Client: A phenylalanine sits in a strand at this site, close to a short helix and an acidic loop. What are we working with?

Consultant: A HesB/IscA family protein from an unclassified Rhodoblastus, possibly just one domain of it.

Client: Here is the target: MSELVAEQVVATERALKRVAEVLRDEAPGSFLRISVNGGGCSGFQYAFDIVPAAEEGDIILGDSESRLALDPVSLDYIKGAQIDFVDDLMGSSFRIENPNATASCGCGTSFAV

And the starting antibody Fv: VH: EVQLVESGGGLVQPGGSLRLSCAASGFTISEYTVHWVRQAPGKGLEWVASIDPSGGSTSYADSVKGRFTISADTSKNTAYLQMNSLRAEDTAVYYCAREGAFNKMYWGQGTLVTVSS VL: DIQMTQSPSSLSASVGDRVTITCRASQSISDNVAWYQQKPGKAPKLLIYSDILRQSGVPSRFSGSRSGTDFTLTISSLQPEDFATYYCQQDEDNRLTFGQGTKVEIK

Predicted starting complex, target first:
């Protein structure tokens, strides 16, 4: 149980709802694609791309309405994370709670391992 | 494919009038907020006017209020900017833009208005 | 009225440099900041919307971020085609507000 959960990435219901809202006006079959790239304040940065289709081998985190995909190359950096969407006094944003991160900044869009 | 094509720009004397058109394709113009945005030569982008869906409320920048009128004709799928009492400082490229969710905007290519003696 | 204060007004950089452009909103706003690239004689081109979402077809070197009322566009490794003017923009309160622009020039 714990090992399997620790190696998977999950999206909350709030995050999936937001993905569906973002994609409502996009071309049919479009995805929001998440990846981890070098850069950012602490060495790594999440990227959020609108794409016309998922890439071959992408990890699908949503459904036909909430089309959310994760870059499989990024998995080692983000495994066990929870992708959420938060609307609070700091503003609205996707929030990634990543157990691999030792620090984060930019409302959680950059992190160190 | 969402497209917006502006037309109606040209040379006009101060105090004159001009009507700009924004022909829309790939969407129904009355279902989305449409904006006019202008850019004077060598200057930044300036919002001019907006019209909300279904002939709803209109909004204007202070610099044009009382002189410009934004409208839409659903049967022609076209938005308009009627510009009266034109001044030299109204010289700009005028862009039409359709608002999408989360501030995803779709822009036309612009039409030049020159107000000069 | 919400004001967007963009900085710097201009910068000079070399190909390969990391470039950072910042906009500050005069009050708290939702996640609706957009970033545009504009080349002379062309309409503005959307790069980023909803603070962080990269528009389809935009190169991965462009990224957006937010901290409170500070919004940032970053170009991780500047390319020759990136020399242009950049604008931030918000759409709260049924009007549009643009930053003053940042001209990025070749050093």
């Amino acid at each position: 149980m714990s090992e399997l959960v620790a190696e998977q990435v999950v999206a909350t219901e709030r995050a999936l709802k937001r993905v569906a809202e973002v994609l409502r006006d996009e071309a049919p079959g479009s995805f929001l694609r998440i990846s981890v790239n070098g850069g950012g304040c602490s060495g790594f940065q999440y990227a959020f791309d609108i794409v016309p289709a998922a890439e071959e081998g992408d990890i699908i985190l949503g459904d036909s309405e909430s089309r959310l995909a994760l870059d499989p190359v990024s998995l080692d950096y983000i495994k066990g994370a929870q992708i959420d969407f938060v609307d609070d006094l700091m503003g609205s944003s996707f929030r990634i709670e990543n157990p691999n991160a030792t620090a984060s900044c930019g409302c959680g869009t950059s992190f160190a391992v | 494919e969402v497209q917006l094509v502006e037309s109606g720009g040209g040379l006009v004397q101060p105090g004159g009038s001009l009507r700009l058109s924004c022909a829309a394709s790939g969407f129904t113009i009355s279902e989305y907020t449409v904006h006019w945005v202008r850019q004077a030569p060598g200057k930044g982008l300036e919002w001019v006017a907006s019209i909300d869906p279904s002939g709803g409320s209109t909004s204007y920048a202070d610099s044009v209020k009382g002189r410009f009128t934004i409208s839409a004709d659903t049967s022609k799928n076209t938005a308009y900017l009627q510009m009266n009492s034109l001044r030299a400082e109204d010289t700009a490229v005028y862009y039409c833009a359709r608002e999408g969710a989360f501030n995803k905007m779709y822009w036309g290519q612009g039409t030049l208005v020159t107000v000069s003696s | 009225d919400i004001q967007m204060t963009q900085s710097p007004s201009s910068l000079s950089a070399s190909v390969g440099d990391r470039v950072t452009i910042t906009c500050r909103a005069s009050q708290s706003i939702s996640d609706n900041v957009a970033w545009y690239q504009q080349k002379p004689g062309k309409a503005p081109k959307l790069l980023i919307y909803s603070d962080i979402l990269r528009q389809s077809g935009v190169p991965s070197r462009f990224s957006g971020s937010r901290s409170g009322t500070d919004f940032t566009l970053t170009i991780s490794s500047l390319q020759p085609e990136d020399f242009a003017t950049y604008y931030c923009q918000q759409d709260e309160d049924n009007r549009l507000t643009f930053g003053q622009g940042t001209k990025v020039e070749i050093k």

Consultant: Every structure and binding change here comes from a computational model, with nothing measured. Numbering is sequential along each chain. Binder residues carry VH or VL; the others are the target's.

Client: Rate VH Tyr106→Gln with VL Asp51→Ser: helps, hurts, or neutral?

Consultant: Hurts, by prediction. VH Tyr106 grazes Asp25 and VL Asp51 grazes Ser92, and neither replacement keeps a steady contact. Either loss could be responsible.

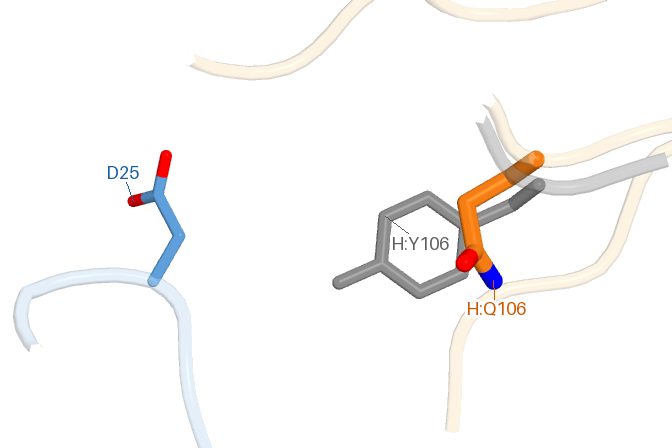
VH Tyr106→Gln near Asp25, with the old side chain gray, the new one orange and the target blue. Dashes in these pictures mark polar contacts in a single prediction; the description keeps to bonds found in a majority of the models.

Client: Does VL Tyr49→Met with VL Leu53→Pro cost us anything in binding?

Consultant: Yes, a large predicted loss. VL Tyr49 hydrogen-bonds to Glu26 and rests on Ile50, while VL Leu53 lies against Val22 and Phe48. The candidate has no reliable docked position. Methionine lacks the hydroxyl and proline may distort CDR-L2, but I can't separate their effects.

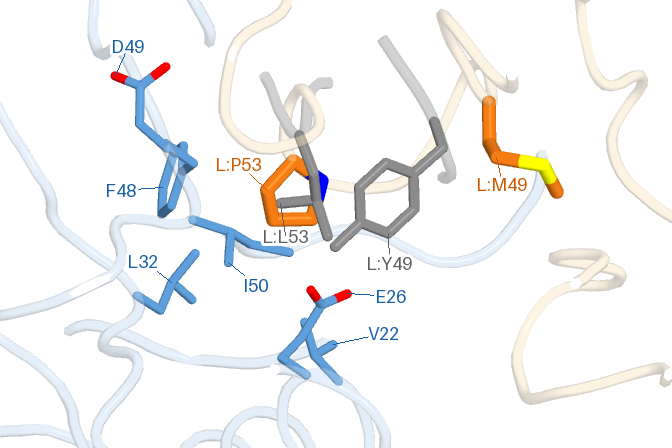
VL Tyr49→Met and VL Leu53→Pro among Val22, Glu26, Leu32, Phe48, Asp49 and Ile50.

Client: If we swap in VL Gln55→Ile, does the binder hold on any differently?

Consultant: Yes, it is predicted to hold on better, and this candidate becomes the parent. Both side chains only brush Ile50, so contacts don't explain the gain.

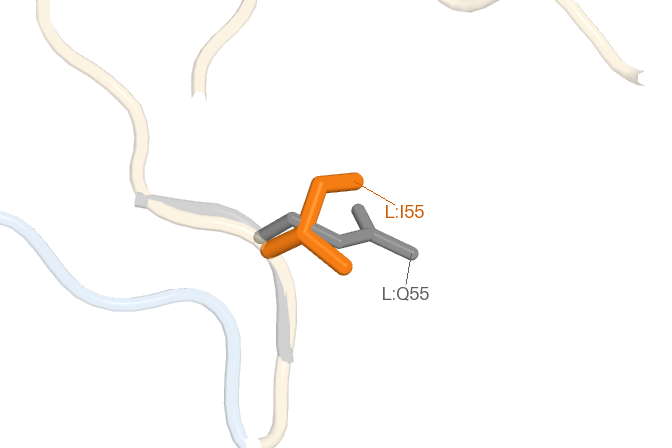
VL Gln55→Ile, with no target residue close enough to draw.

Client: What happens to binding if we go with VL Arg54→Thr?

Consultant: Predicted binding gets much weaker. Threonine keeps the backbone hydrogen bonds to Phe48 and Ile50 and still touches Asp49, but arginine's salt bridge to Asp49 disappears. That charge pair likely matters beyond the backbone pairing.

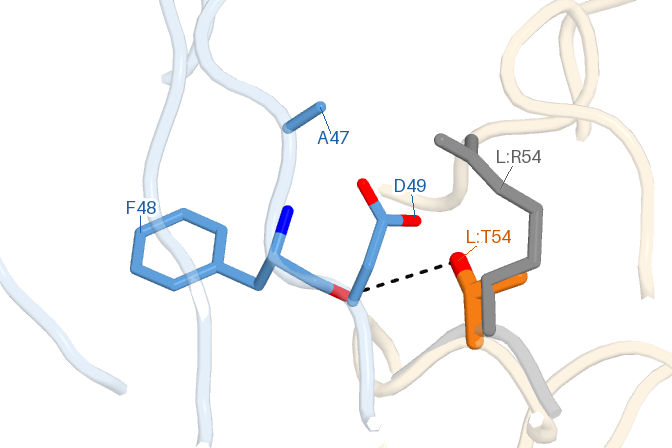
VL Arg54→Thr beside Ala47, Phe48 and Asp49.

Client: Does VL Tyr49→Asn render the binder less effective?

Consultant: Yes, far less in the model. Asparagine keeps neither the Glu26 hydrogen bond nor the Ile50 packing, probably because it is too short. New contacts elsewhere don't compensate.

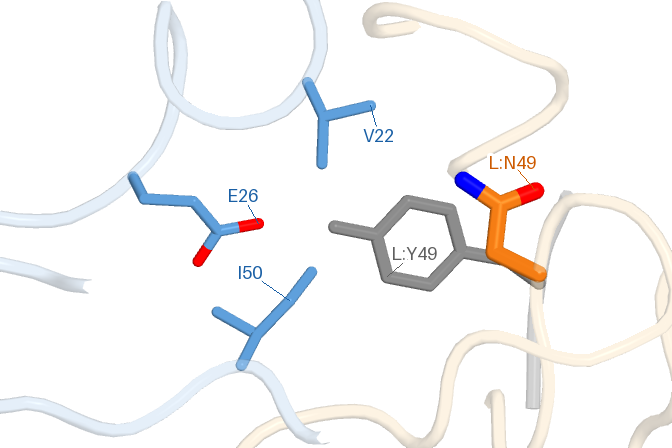
VL Tyr49→Asn near Val22, Glu26 and Ile50.

Client: How would you rate VL Ser56→Gly?

Consultant: It hurts predicted binding. Serine lightly touches Ile50, Val51 and Pro52, whereas glycine makes a backbone hydrogen bond to Ile50. That looks like a gain, so the contacts leave the drop unexplained; added flexibility is one possibility.

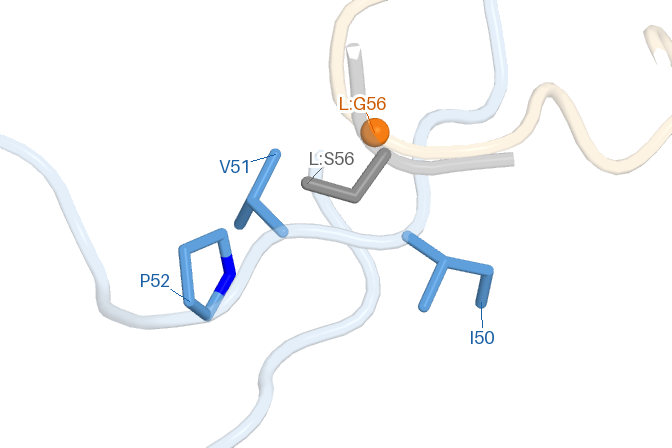
VL Ser56→Gly alongside Ile50, Val51 and Pro52.

Client: Is there a cost to VH Lys104→Ala with VL Tyr49→Phe?

Consultant: Yes, the model loses a lot of binding. Phenylalanine still covers Ile50 and adds Val22, but the VH Lys104 salt bridge and the VL Tyr49 hydrogen bond both go. Both involve Glu26, suggesting that this carboxylate needs a partner, though not which one.

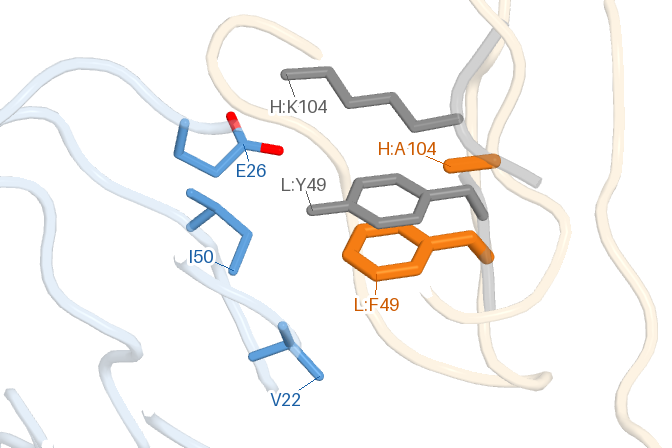
VH Lys104→Ala and VL Tyr49→Phe around Val22, Glu26 and Ile50.

Client: With VH Phe102→Leu and VL Ser30→Asn, does the hold change?

Consultant: Yes, the predicted hold is better, making this the new parent. Leucine keeps Arg18 and Val22 on the helix and trades Glu21 for Phe85, while VH Ala101 picks up Glu21. The asparagine extends a light touch on Ser92 to Asp88, Leu89 and Gly91. A branched side chain may fit better against the helix, but either mutation could supply the gain.

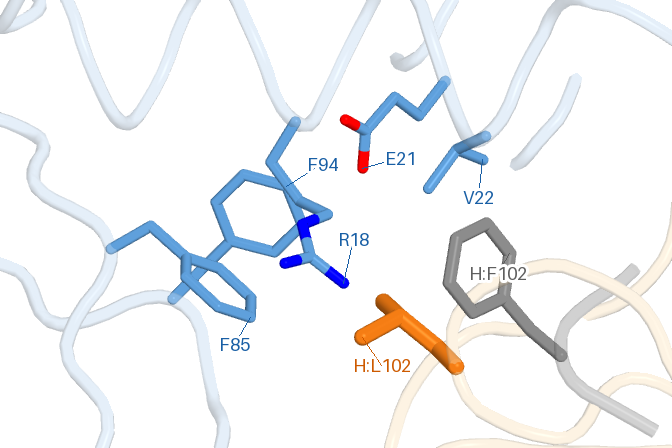
VH Phe102→Leu among Arg18, Glu21, Val22, Phe85 and Phe94.

Client: What happens with VL Asn32→Asp?

Consultant: Binding is expected to weaken. Asparagine hydrogen-bonds to the Ser92 backbone, while aspartate only skims that residue. The bond plausibly needs the amide's donor group, which a carboxylate lacks.

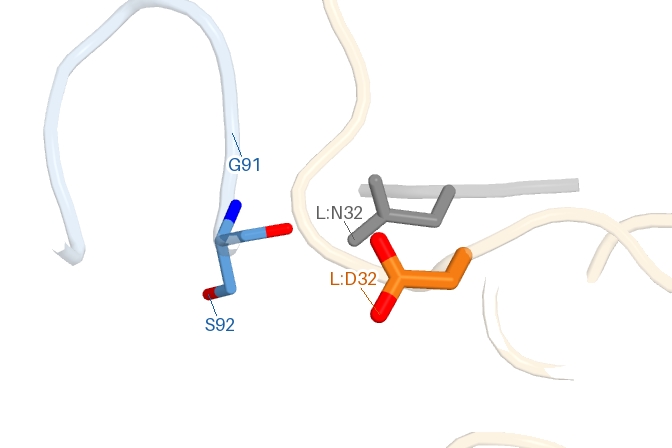
VL Asn32→Asp next to Gly91 and Ser92.

Client: Do VL Asn32→Ser and VL Arg54→Tyr together make the binder less effective?

Consultant: Yes, far less by prediction. The parent's residues engage the Ser92 backbone and the Phe48–Ile50 stretch, but this candidate has no dependable binding arrangement. Removing the charge opposite Asp49 is a suspect, though the serine may contribute.

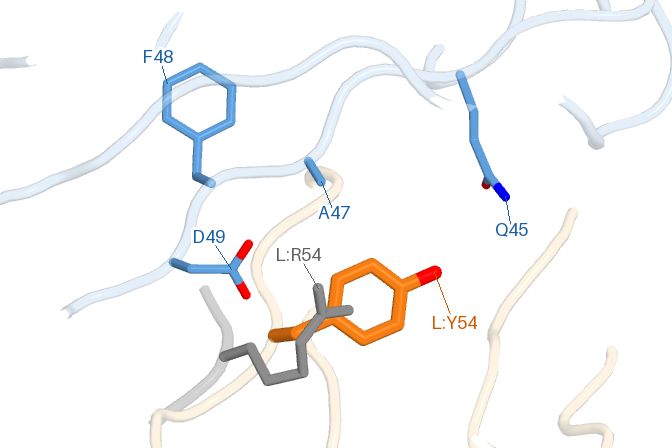
VL Arg54→Tyr near Gln45, Ala47, Phe48 and Asp49.

Client: Rate VL Ser50→Gln with VL Ile52→Ala.

Consultant: Hurts, in the model. Glutamine adds only a glancing touch on Arg18 to the one on Ser92. Isoleucine sits against Phe48 and Thr109, whereas alanine hardly reaches Phe48. Lost hydrophobic cover is a likely cause, though it isn't isolated.

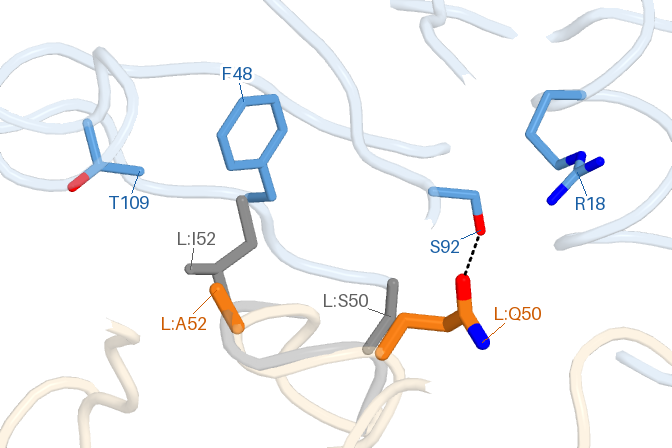
VL Ser50→Gln and VL Ile52→Ala with Arg18, Phe48, Ser92 and Thr109.

Client: Does VH Tyr106→His cost us anything?

Consultant: No, predicted binding holds about level, and the parent stays. Tyrosine now rests on Asp25, and histidine touches it more lightly. A smaller ring seems to be enough.

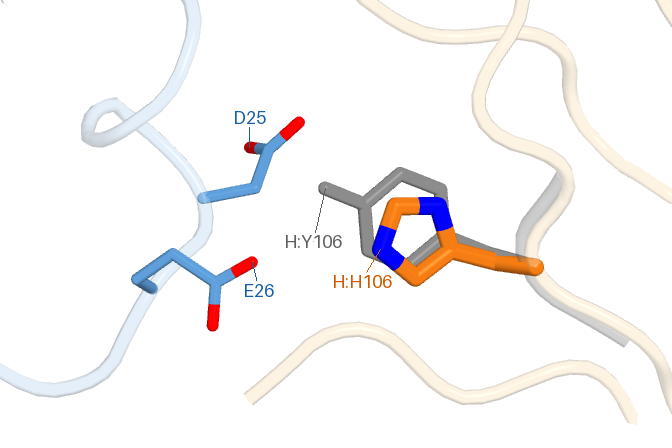
VH Tyr106→His near Asp25 and Glu26.

Client: If we swap in VH Ala101→Tyr and VH Tyr106→Asn, is the hold different?

Consultant: Yes, it loses much of its predicted hold. The new tyrosine keeps alanine's Glu21 contact, adds a hydrogen bond there and reaches Arg18, but the asparagine lets go of Asp25. Crowding at the helix or the missing ring could outweigh those additions.

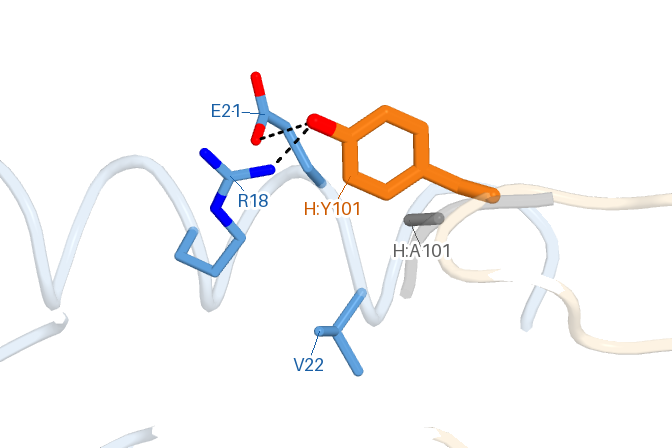
VH Ala101→Tyr against Arg18, Glu21 and Val22.

Client: What happens to binding with VL Asp31→Ile?

Consultant: It improves in the model, so this becomes the parent. The aspartate forms a salt bridge with Arg18 in the starting design but by now has no steady contact. With isoleucine, its backbone hydrogen-bonds to Met90, and the VL Asn30 backbone bonds to Leu89 and Met90. Replacing an unpaired charge may help CDR-L1 settle against this hydrophobic loop.

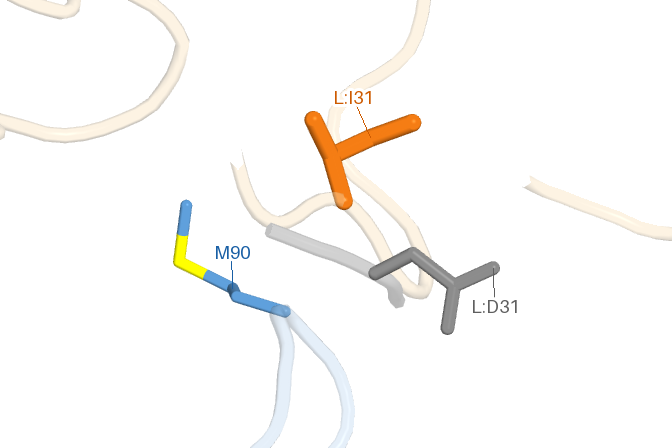
VL Asp31→Ile beside Met90.

Client: Does VL Ile29→Val make it less effective?

Consultant: No, it is predicted to be about equally effective, and the parent stands. Both residues only graze Leu89 and Met90, so one carbon fewer changes little at the interface.

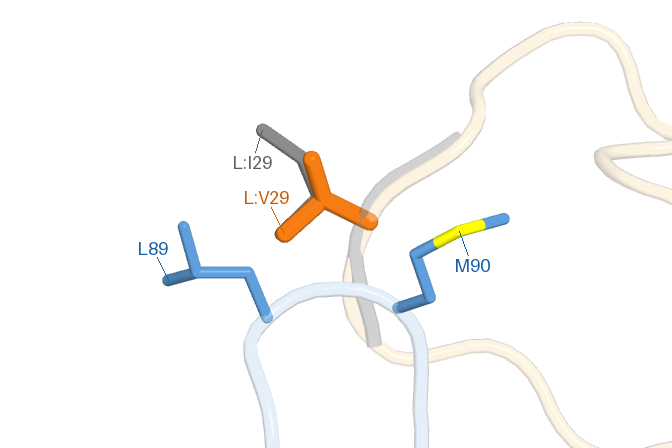
VL Ile29→Val near Leu89 and Met90.

Client: VH Tyr106→Lys: helps, hurts, or neutral?

Consultant: Hurts badly, by prediction. Despite its opposite charge, lysine makes no steady contact with Asp25, where tyrosine packs. VH Val2 also loses Asp25, and VH Leu102 loses Phe85. Taken with glutamine, asparagine and histidine, this suggests the position favors a ring.

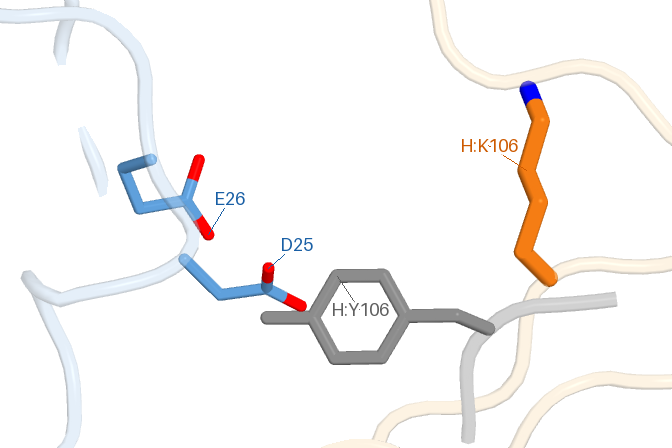
VH Tyr106→Lys by Asp25 and Glu26.

Client: Do we pay anything for VL Ser50→Gly?

Consultant: No, computed binding is roughly unchanged, and we keep the parent. A faint Ser92 contact vanishes, as do the CDR-L1 backbone bonds to Met90, while VL Leu53 regains Val22. So those Met90 bonds may not be essential.

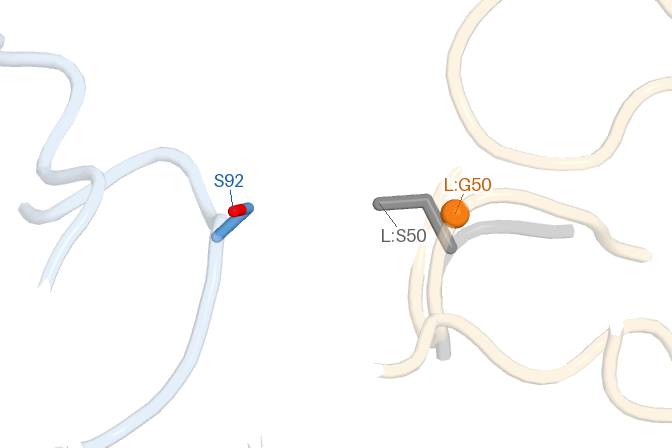
VL Ser50→Gly near Ser92.

Client: Which design is best overall?

Consultant: The one carrying VH Phe102→Leu, VL Ser30→Asn, VL Asp31→Ile and VL Gln55→Ile. It is predicted to bind far better than the start, with a confidently modelled interface.

Its sequence is: VH: EVQLVESGGGLVQPGGSLRLSCAASGFTISEYTVHWVRQAPGKGLEWVASIDPSGGSTSYADSVKGRFTISADTSKNTAYLQMNSLRAEDTAVYYCAREGALNKMYWGQGTLVTVSS VL: DIQMTQSPSSLSASVGDRVTITCRASQSININVAWYQQKPGKAPKLLIYSDILRISGVPSRFSGSRSGTDFTLTISSLQPEDFATYYCQQDEDNRLTFGQGTKVEIK

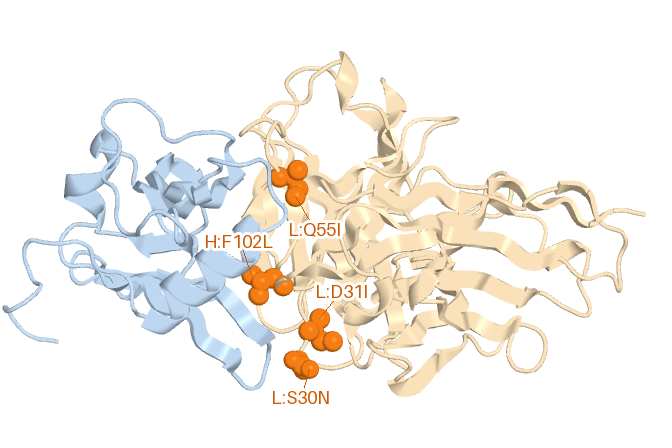
The whole final complex, with the target pale blue, the binder pale orange and the side chains that differ from the start as orange spheres.

Client: What does this target want from a binder?

Consultant: The predictions favor CDR-L2 pairing its backbone with Phe48 and Ile50, with VL Arg54 bridging to Asp49. Around it they favor hydrophobic bulk at VL Ile52 and VL Leu53 over Phe48, isoleucine at VL 55, and VL Tyr49 on Ile50, although that tyrosine's Glu26 bond is absent from the final model.

At the acidic loop, they favor positive partners, VH Lys104 for Glu26 and VH Arg98 for Asp25, plus a ring at VH 106. VH Leu102 supplies a hydrophobic side chain for Val22 and Phe85. Along Leu89 to Ser92, they favor a hydrophobic residue at VL 31 and an amide at VL 32.

They disfavor leaving Glu26 or Asp49 unpaired, a short polar residue at VL 49, glycine at VL 56, aspartate at VL 31 or VL 32, and lysine at VH 106. An extra hydrogen bond or a nearby opposite charge does not by itself promise better predicted binding.